The target is a type II toxin-antitoxin system RelE/ParE family toxin from Aurantimicrobium.

Target sequence: MTTTIPWIFYVSEVGRPVVQREIEKLKLDRYELVVFERVLLRLEAQDSTWHDSTYLGREIWEARIRLINRQVRVLYSMELEERIHLALLAAVKKTQKVPQQWITLALARRSSWRSRMDERD

Starting antibody Fv, numbered sequentially along each chain: VH: EVKLEESGGGLVQAGGSMKLSCVASGFTFSKYVMNWVRQSPEKGLEWVAEINVNDPSAATHYAESVKGRFSISRDDSRSTVYLQMNNLRAEDTGIYYCTRSLRRNQPLMAYWGQGTSVTVSS VL: DIVLTQSPASLAVSPGQRATISCRPSESLLAGIIGYFNWFQQKPGQPPKLLIYARLILQSGVPARFTGSGSGTDFSLNIHPMEEDDIAMYFCQQYYNDISTFGGGTKLEIK

Co-folded model of the target and the binder:
């Protein structure tokens, strides 16, 4: 049995891969992509340290990707039924605190995702 | 049970046109992203087009090989997705499948029809 | 466009042994983590059937002997133990930024 908790990235109500696009807009170079990927892989394997993630409250976590010249954050939730990390937002952190607007958006996206999971097929 | 049934395939001359249909049942059609995927011995599986849900109109996306020639559309009142194919070429020959995503508004091709065969003669 | 290169093109495996199929994207280190990287099985005369999505997650009804793995630009499908019912074509697929592409396929046979 695997103990891996894979990543799923939020798509909008109309199917847009908005978080993938947020990450693409960061224009990560090849080295930055390797660092980015390694942080996410450690979280998938549950082999992370406190350096890799921080709890932000309201069931939202931040994955902390420290690059040479900038700090990238991926806000995510742990979705217990699906056993996944749900990535809700990605951005460059330019201040010491995660902006409240990011947490508000992550919560709205999580609510939208969960409402779609609750609908009968 | 989710069911997808493609129709409208057949033999067509190069440069011609053809419209495929896929009738869906067993789910709330209007809430799902739909795709067309084709398959040939030479090229294998090849994604063709995607149509999102209406809000208020549906966004569409196309493979580069068909852009400008093919048009995907949906009629939610008839639970049907269409593929209008114009200026057909020999390389468009194959089996055309429609697919539904696993979950509402997800880009996963979890449910597939049996396909409809398209042959483009030169 | 991202090209997915599958290897081998054909593989023969004895029942009970391990089959390993590889898929390598041509670019984008993110294609496997932040996109959807999926595996399909196709038996003759049938449409493709989703086996694994998001690199690691088994689709409902798929036996546990199928596992997905990989990261970056190197992804694998493992079948262990191999059974006769597993004779099929196998395709990898990725979806990234509204665009989907498929690998060329791997034919799996009994040795």
């Amino acid at each position: 049995m695997t103990t891996t908790i894979p990543w799923i990235f939020y798509v909008s109500e109309v199917g847009r891969p908005v978080v993938q696009r947020e990450i693409e807009k960061l224009k990560l170079d090849r080295y930055e992509l390797v660092v980015f990927e390694r942080v996410l892989l450690r979280l998938e394997a549950q082999d992370s340290t406190w350096h890799d993630s921080t709890y932000l409250g309201r069931e939202i976590w931040e994955a902390r990707i420290r690059l040479i010249n900038r700090q990238v954050r991926v806000l995510y939730s742990m979705e217990l039924e699906e056993r996944i990390h749900l990535a809700l937002l990605a951005a460059v952190k330019k201040t010491q605190k995660v902006p409240q607007q990011w947490i508000t958006l992550a919560l709205a996206r999580r609510s939208s995702w969960r409402s779609r999971m609750d609908e009968r097929d | 049970e989710v069911k997808l049934e493609e129709s409208g395939g057949g033999l067509v001359q190069a440069g011609g046109s053809m419209k495929l249909s896929c009738v869906a049942s067993g789910f709330t059609f209007s809430k799902y992203v739909m795709n067309w995927v084709r398959q040939s011995p030479e090229k294998g599986l090849e994604w063709v087009a995607e149509i999102n849900v209406n809000d208020p109109s549906a966004a569409t996306h196309y493979a580069e090989s068909v852009k400008g020639r093919f048009s995907i559309s949906r009629d939610d009142s008839r639970s049907t997705v269409y593929l209008q194919m114009n200026n057909l070429r020999a390389e468009d020959t194959g089996i055309y499948y429609c697919t539904r995503s696993l979950r509402r508004n997800q880009p996963l091709m979890a449910y597939w029809g049996q396909g409809t065969s398209v042959t483009v003669s030169s | 466009d991202i090209v997915l290169t599958q290897s081998p093109a054909s593989l023969a495996v004895s029942p009970g042994q391990r089959a390993t199929i590889s898929c390598r994207p041509s670019e984008s280190l993110l294609a496997g983590i932040i996109g959807y990287f999926n595996w399909f099985q196709q038996k003759p005369g049938q449409p493709p059937k989703l086996l694994i999505y998001a690199r690691l997650i088994l689709q409902s009804g798929v036996p546990a002997r199928f596992t997905g793995s990989g990261s970056g630009t190197d992804f694998s499908l493992n079948i262990h133990p191999m059974e006769e019912d597993d004779i099929a074509m196998y395709f990898c697929q990725q979806y990234y930024n509204d665009i989907s592409t498929f690998g060329g396929g791997t034919k799996l046979e009994i040795k």

All structures and binding outcomes here are computed predictions, and none has been measured in an assay.

It would seem that VL I34V leaves predicted affinity higher. In CDR-L1, Val34 keeps the packing of Ile34 against target Phe9, Gln20 and Ile23, and its backbone hydrogen bond to Gln20. Elsewhere, VH Val53 gains a backbone hydrogen bond with target Val14. The shorter side chain may let the Fv settle differently, though its own contacts do not explain the gain. Val34 is carried forward.

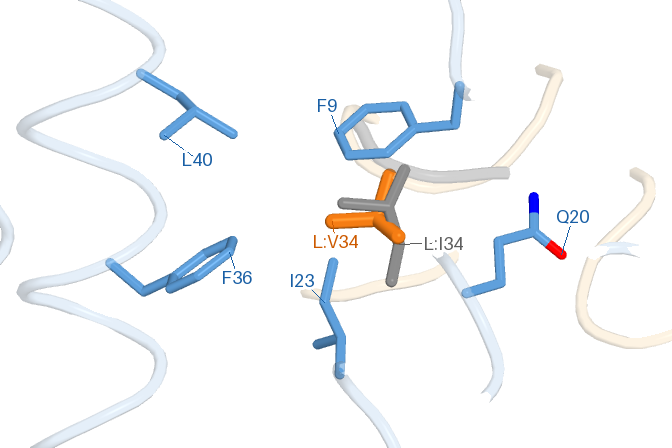
VL I34V near target Phe9, Gln20 and Ile23, with the old side chain gray, the new one orange and target residues blue. These views use one predicted model apiece and draw its polar contacts as dashes; some don't hold up in repeat predictions, and the text doesn't count them.

The predicted effect of VH V33F + VL Y96E on binding is positive. VH Phe33 packs against target Val14 and Gly15, which valine only grazed. In CDR-L3, Glu96 gives up tyrosine's packing on target Gln20 and hydrogen bond to Glu24, and puts a negative charge near the latter. The pose shifts, and VH Arg104 gains a salt bridge to target Glu82. The new contacts may outweigh the repulsion, but neither substitution is tested alone. Both are kept.

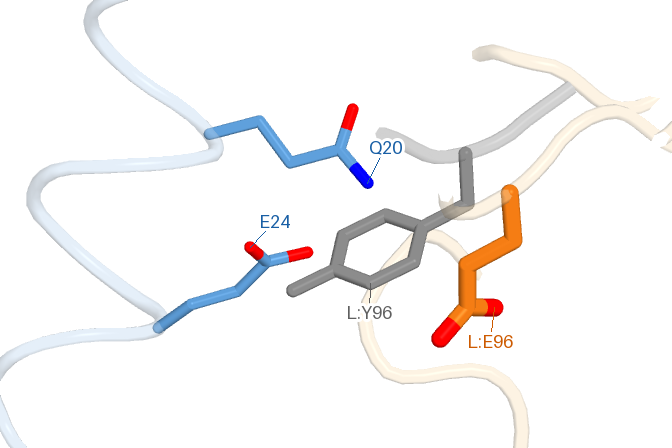
VL Y96E with target Gln20 and Glu24.

In this binder, VH N52L + VH N105S + VL E96Y is predicted to boost binding. In CDR-H2, Leu52 packs on target Arg16, whereas asparagine had no stable contact. VH Ser105 only brushes target Ile8 and Val11. Restoring VL Tyr96 removes the like-charge pairing with target Glu24 and recovers packing on Gln20. Added packing and relieved repulsion could both contribute, and all three substitutions are retained.

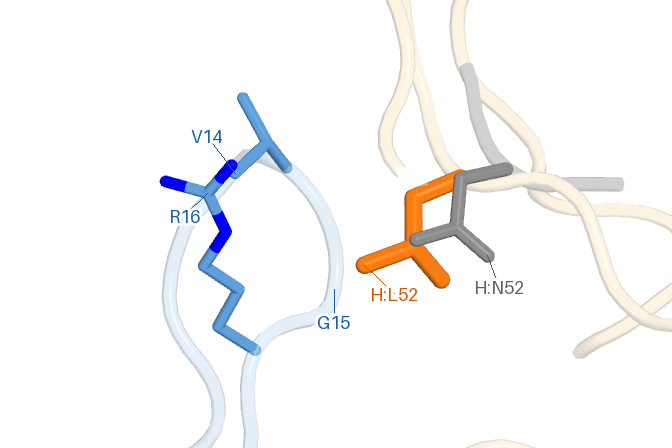
VH N52L with target Val14, Gly15 and Arg16.

The binder with VH F33V + VH R104K + VH L108V is expected to bind more tightly than the best design so far. In CDR-H3, Lys104 preserves arginine's salt bridge to target Glu82 and packing on Trp113 and Arg116, and adds packing on Met117, with fewer backbone hydrogen bonds. VH Val33 relinquishes close packing on target Gly15, and neither residue at VH 108 makes a lasting contact. VH Tyr32 and Arg100 now engage target Asp121. The gain cannot be assigned to one substitution, and all three are carried forward.

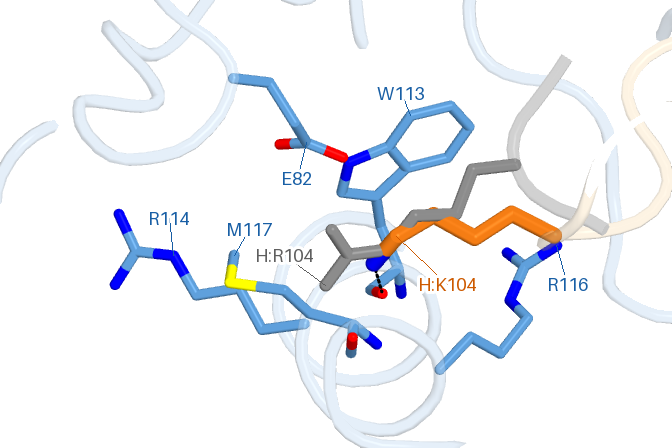
VH R104K with target Glu82, Trp113, Arg116 and Met117.

With VH S105G + VL L30P + VL Y36S, predicted binding is roughly preserved. VH Gly105 loses the hydrogen bond that serine has by now formed with the backbone of target Glu13. VL Pro30 abandons leucine's packing on target Leu33 and Phe36, and VL Ser36 loses tyrosine's packing on Ile8. The pose shifts, bringing VH Val2 against target Arg120 and Asp121, which may compensate. The variant is not adopted.

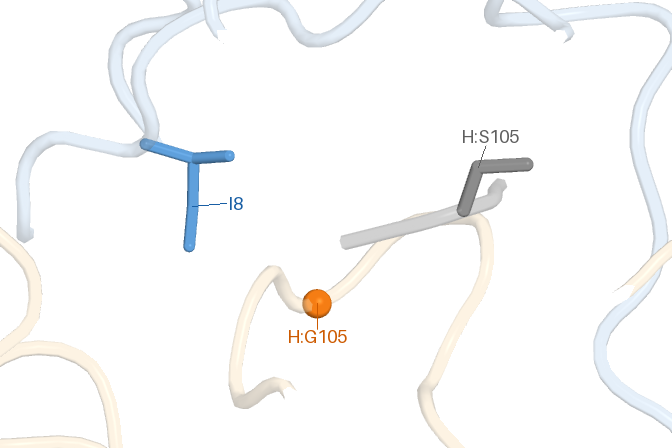
VH S105G near target Ile8, with the old binder superimposed on the new pose.

For VL Y96M, the predicted outcome is little change in affinity. Tyr96 packs on target Gln20 and hydrogen-bonds to Glu24, while methionine simply rests against Glu24. The ring and its hydroxyl therefore appear dispensable at this polar patch, at least when a flexible, uncharged side chain takes their place. Tyr96 stays.

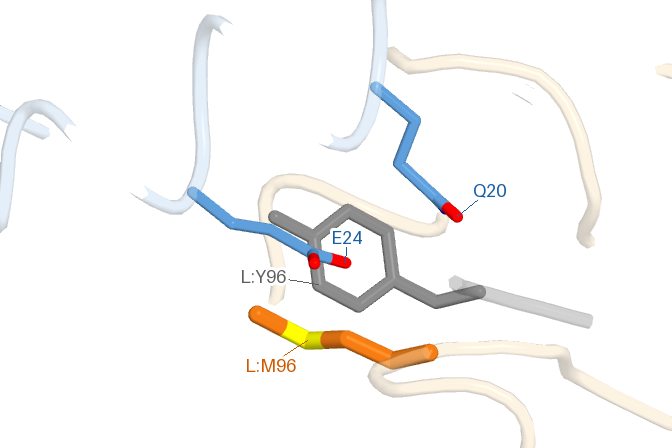
VL Y96M with target Gln20 and Glu24.

It would seem that VL A54F leaves predicted affinity much lower. In CDR-L2, Ala54 lies at the fringe of target Trp7 and Ile8, and phenylalanine packs directly on Ile8. Despite this added contact, salt bridges from VH Arg100 to target Asp121 and from VH Lys104 to Glu82 disappear. The ring may be too bulky to fit without disturbing the rest of the interface. Ala54 is retained.

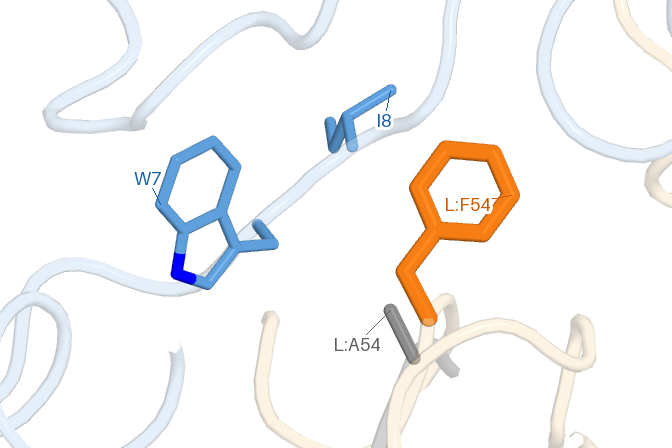
VL A54F with target Trp7 and Ile8.

The computed effect of VH K31N + VL Y95A on binding is negative. In CDR-H1, Lys31 packs against target Glu119 and forms a salt bridge with it, whereas neutral, shorter asparagine merely skims Asp121. VL Tyr95 has only marginal target contacts, although its ring could support neighbouring loops. VH Lys104 also loses its hold on target Glu82 and Trp113. Lost charge pairing is a plausible cause, but the substitutions are not separated, and neither is kept.

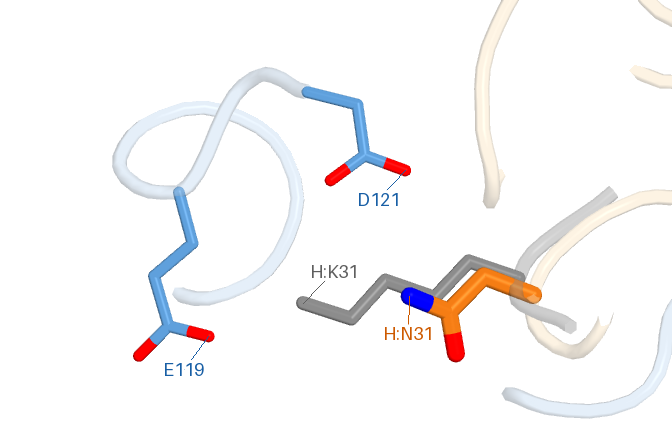
VH K31N with target Glu119 and Asp121.

In this binder, VL L30I + VL R55H + VL Y96P is predicted to reduce binding sharply. Ile30 still packs on target Phe36 but exchanges Leu33 for Ile23. His55 reduces arginine's salt bridge with target Glu44 to a hydrogen bond. Pro96 loses the hydrogen bond to target Glu24 and scarcely reaches Gln20. Since methionine is tolerated at VL 96, any harm there may come from proline constraining the backbone; the weaker pairing with Glu44 is another candidate. The variant is set aside.

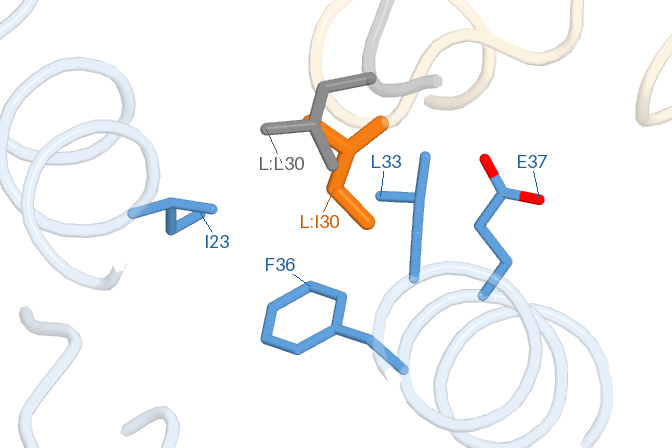
VL L30I with target Ile23, Leu33 and Phe36.

The binder with VH F27Y + VH R103I + VH K104I is expected to bind less tightly than the best design so far. Neither residue at VH 27 has a persistent target contact, and VH Ile103 packs on target Arg116 where arginine made only glancing contacts. VH Ile104 still touches target Met117 but cannot replace lysine's salt bridge to Glu82 or its side-chain hydrogen bond to the Trp113 backbone. VH contacts with target Asp121 also lapse. Hydrophobic residues probably suit this charged region poorly, and none of the substitutions is kept.

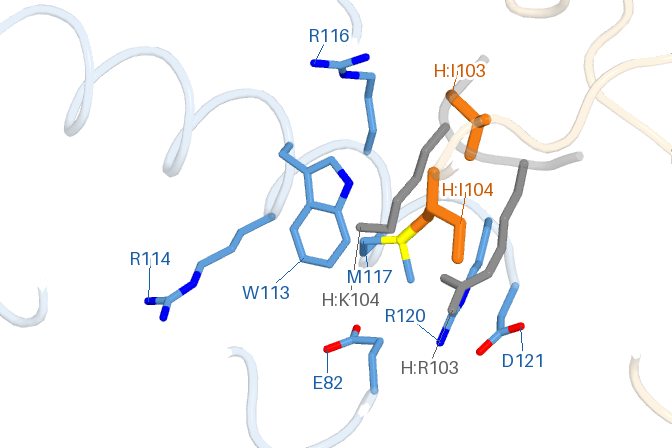
VH K104I and VH R103I with target Glu82, Trp113, Arg116 and Met117.

With VL L30V, predicted binding is essentially preserved. The shorter valine keeps leucine's packing on target Leu33 but no longer reaches Phe36, while neighbouring VL Leu29 picks up target Val34. Together with the neutral result for the Pro30 variant, this suggests that contact with Phe36 is not essential. Leu30 stays.

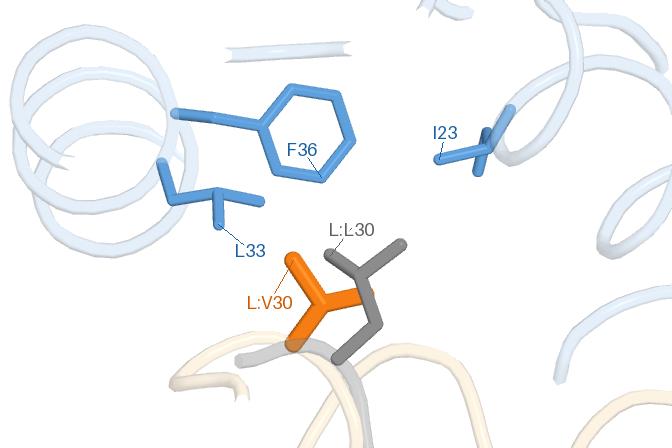
VL L30V with target Leu33 and Phe36.

For VL L56E, the predicted outcome is no appreciable change in affinity. Glutamate maintains leucine's packing on target Pro6 and adds a hydrogen bond to Thr4, but brings its charge close to Glu44. Adjacent VL Ile57 also loses its packing on target Ile8. These gains and costs may cancel, and Leu56 is retained.

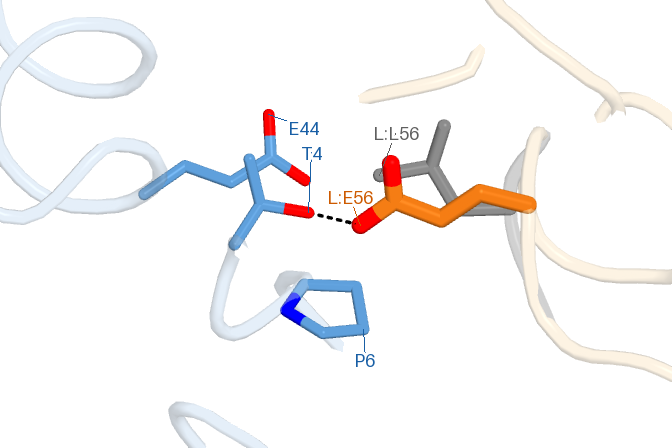
VL L56E with target Thr4, Pro6 and Glu44.

It would seem that VH K31Y + VL L29Y + VL L56H leaves predicted affinity lower. VH Tyr31 forfeits the salt bridge to target Glu119, and VL Tyr29 loses leucine's packing on target Leu33. VL His56 packs on target Pro6 as leucine does. VH Lys104 leaves target Glu82 and Trp113 for Glu119. Both variants lacking VH Lys31 thus fare worse, which hints that its charge matters, although neither isolates it. The best design so far is unchanged.

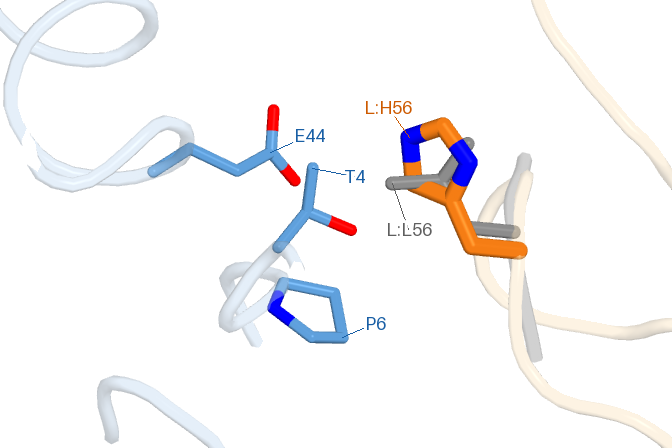
VL L56H with target Thr4, Pro6 and Glu44.

The predicted effect of VH R103N on binding is neutral. Arg103 only grazes target Glu82, Met117 and Asp121, while asparagine packs on Met117. VH Lys104 switches its salt bridge from target Glu82 to Glu119, and VH Arg100 loses its bridge to Asp121. The charge at VH 103 appears unnecessary, and the nearby acidic partners partly interchangeable. The substitution is not adopted.

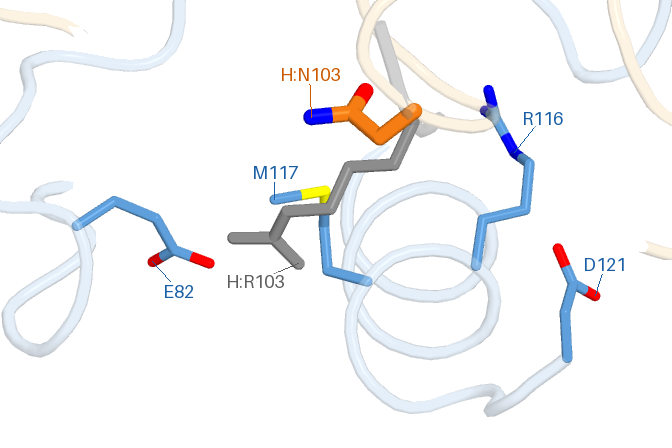
VH R103N with target Glu82, Met117 and Asp121.

The best design overall carries VH N52L + VH R104K + VH N105S + VH L108V + VL I34V. It is predicted to bind far better than the starting Fv, with a confidently modelled interface.

Final sequence: VH: EVKLEESGGGLVQAGGSMKLSCVASGFTFSKYVMNWVRQSPEKGLEWVAEILVNDPSAATHYAESVKGRFSISRDDSRSTVYLQMNNLRAEDTGIYYCTRSLRKSQPVMAYWGQGTSVTVSS VL: DIVLTQSPASLAVSPGQRATISCRPSESLLAGIVGYFNWFQQKPGQPPKLLIYARLILQSGVPARFTGSGSGTDFSLNIHPMEEDDIAMYFCQQYYNDISTFGGGTKLEIK

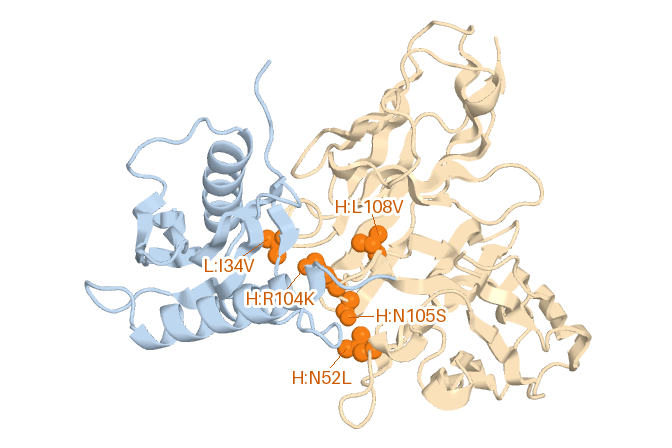
The final complex, with the target pale blue, the binder pale orange and side chains that differ from the start as orange spheres.

The predictions favor a binder that combines hydrophobic packing from VL with charge pairing from VH. In VL, aliphatic residues at 33 and 34 cover target Trp7, Phe9, Ile23, Leu40 and Leu41, with valine preferred to isoleucine at 34. VL Leu29 packs on target Leu33, and VL Arg55 and Asp98 pair with target Glu44 and Arg21, though their individual contributions are untested. In VH, Leu52 and Val53 cover the target loop from Val14 to Arg16. Long, positively charged side chains at VH 31 and 104 appear to suit target Glu119 and Glu82, with the one at 104 also lying against Trp113, Arg116 and Met117.

There is latitude for valine at VL 30, glutamate at VL 56, methionine at VL 96 and asparagine at VH 103, although none improves predicted binding. The clearest thing to avoid is a bulky ring at VL 54, where alanine is favored. On the weaker evidence of combined substitutions, the predictions also disfavor removing the positive charge at VH 31, VH 104 or VL 55, and placing proline at VL 96.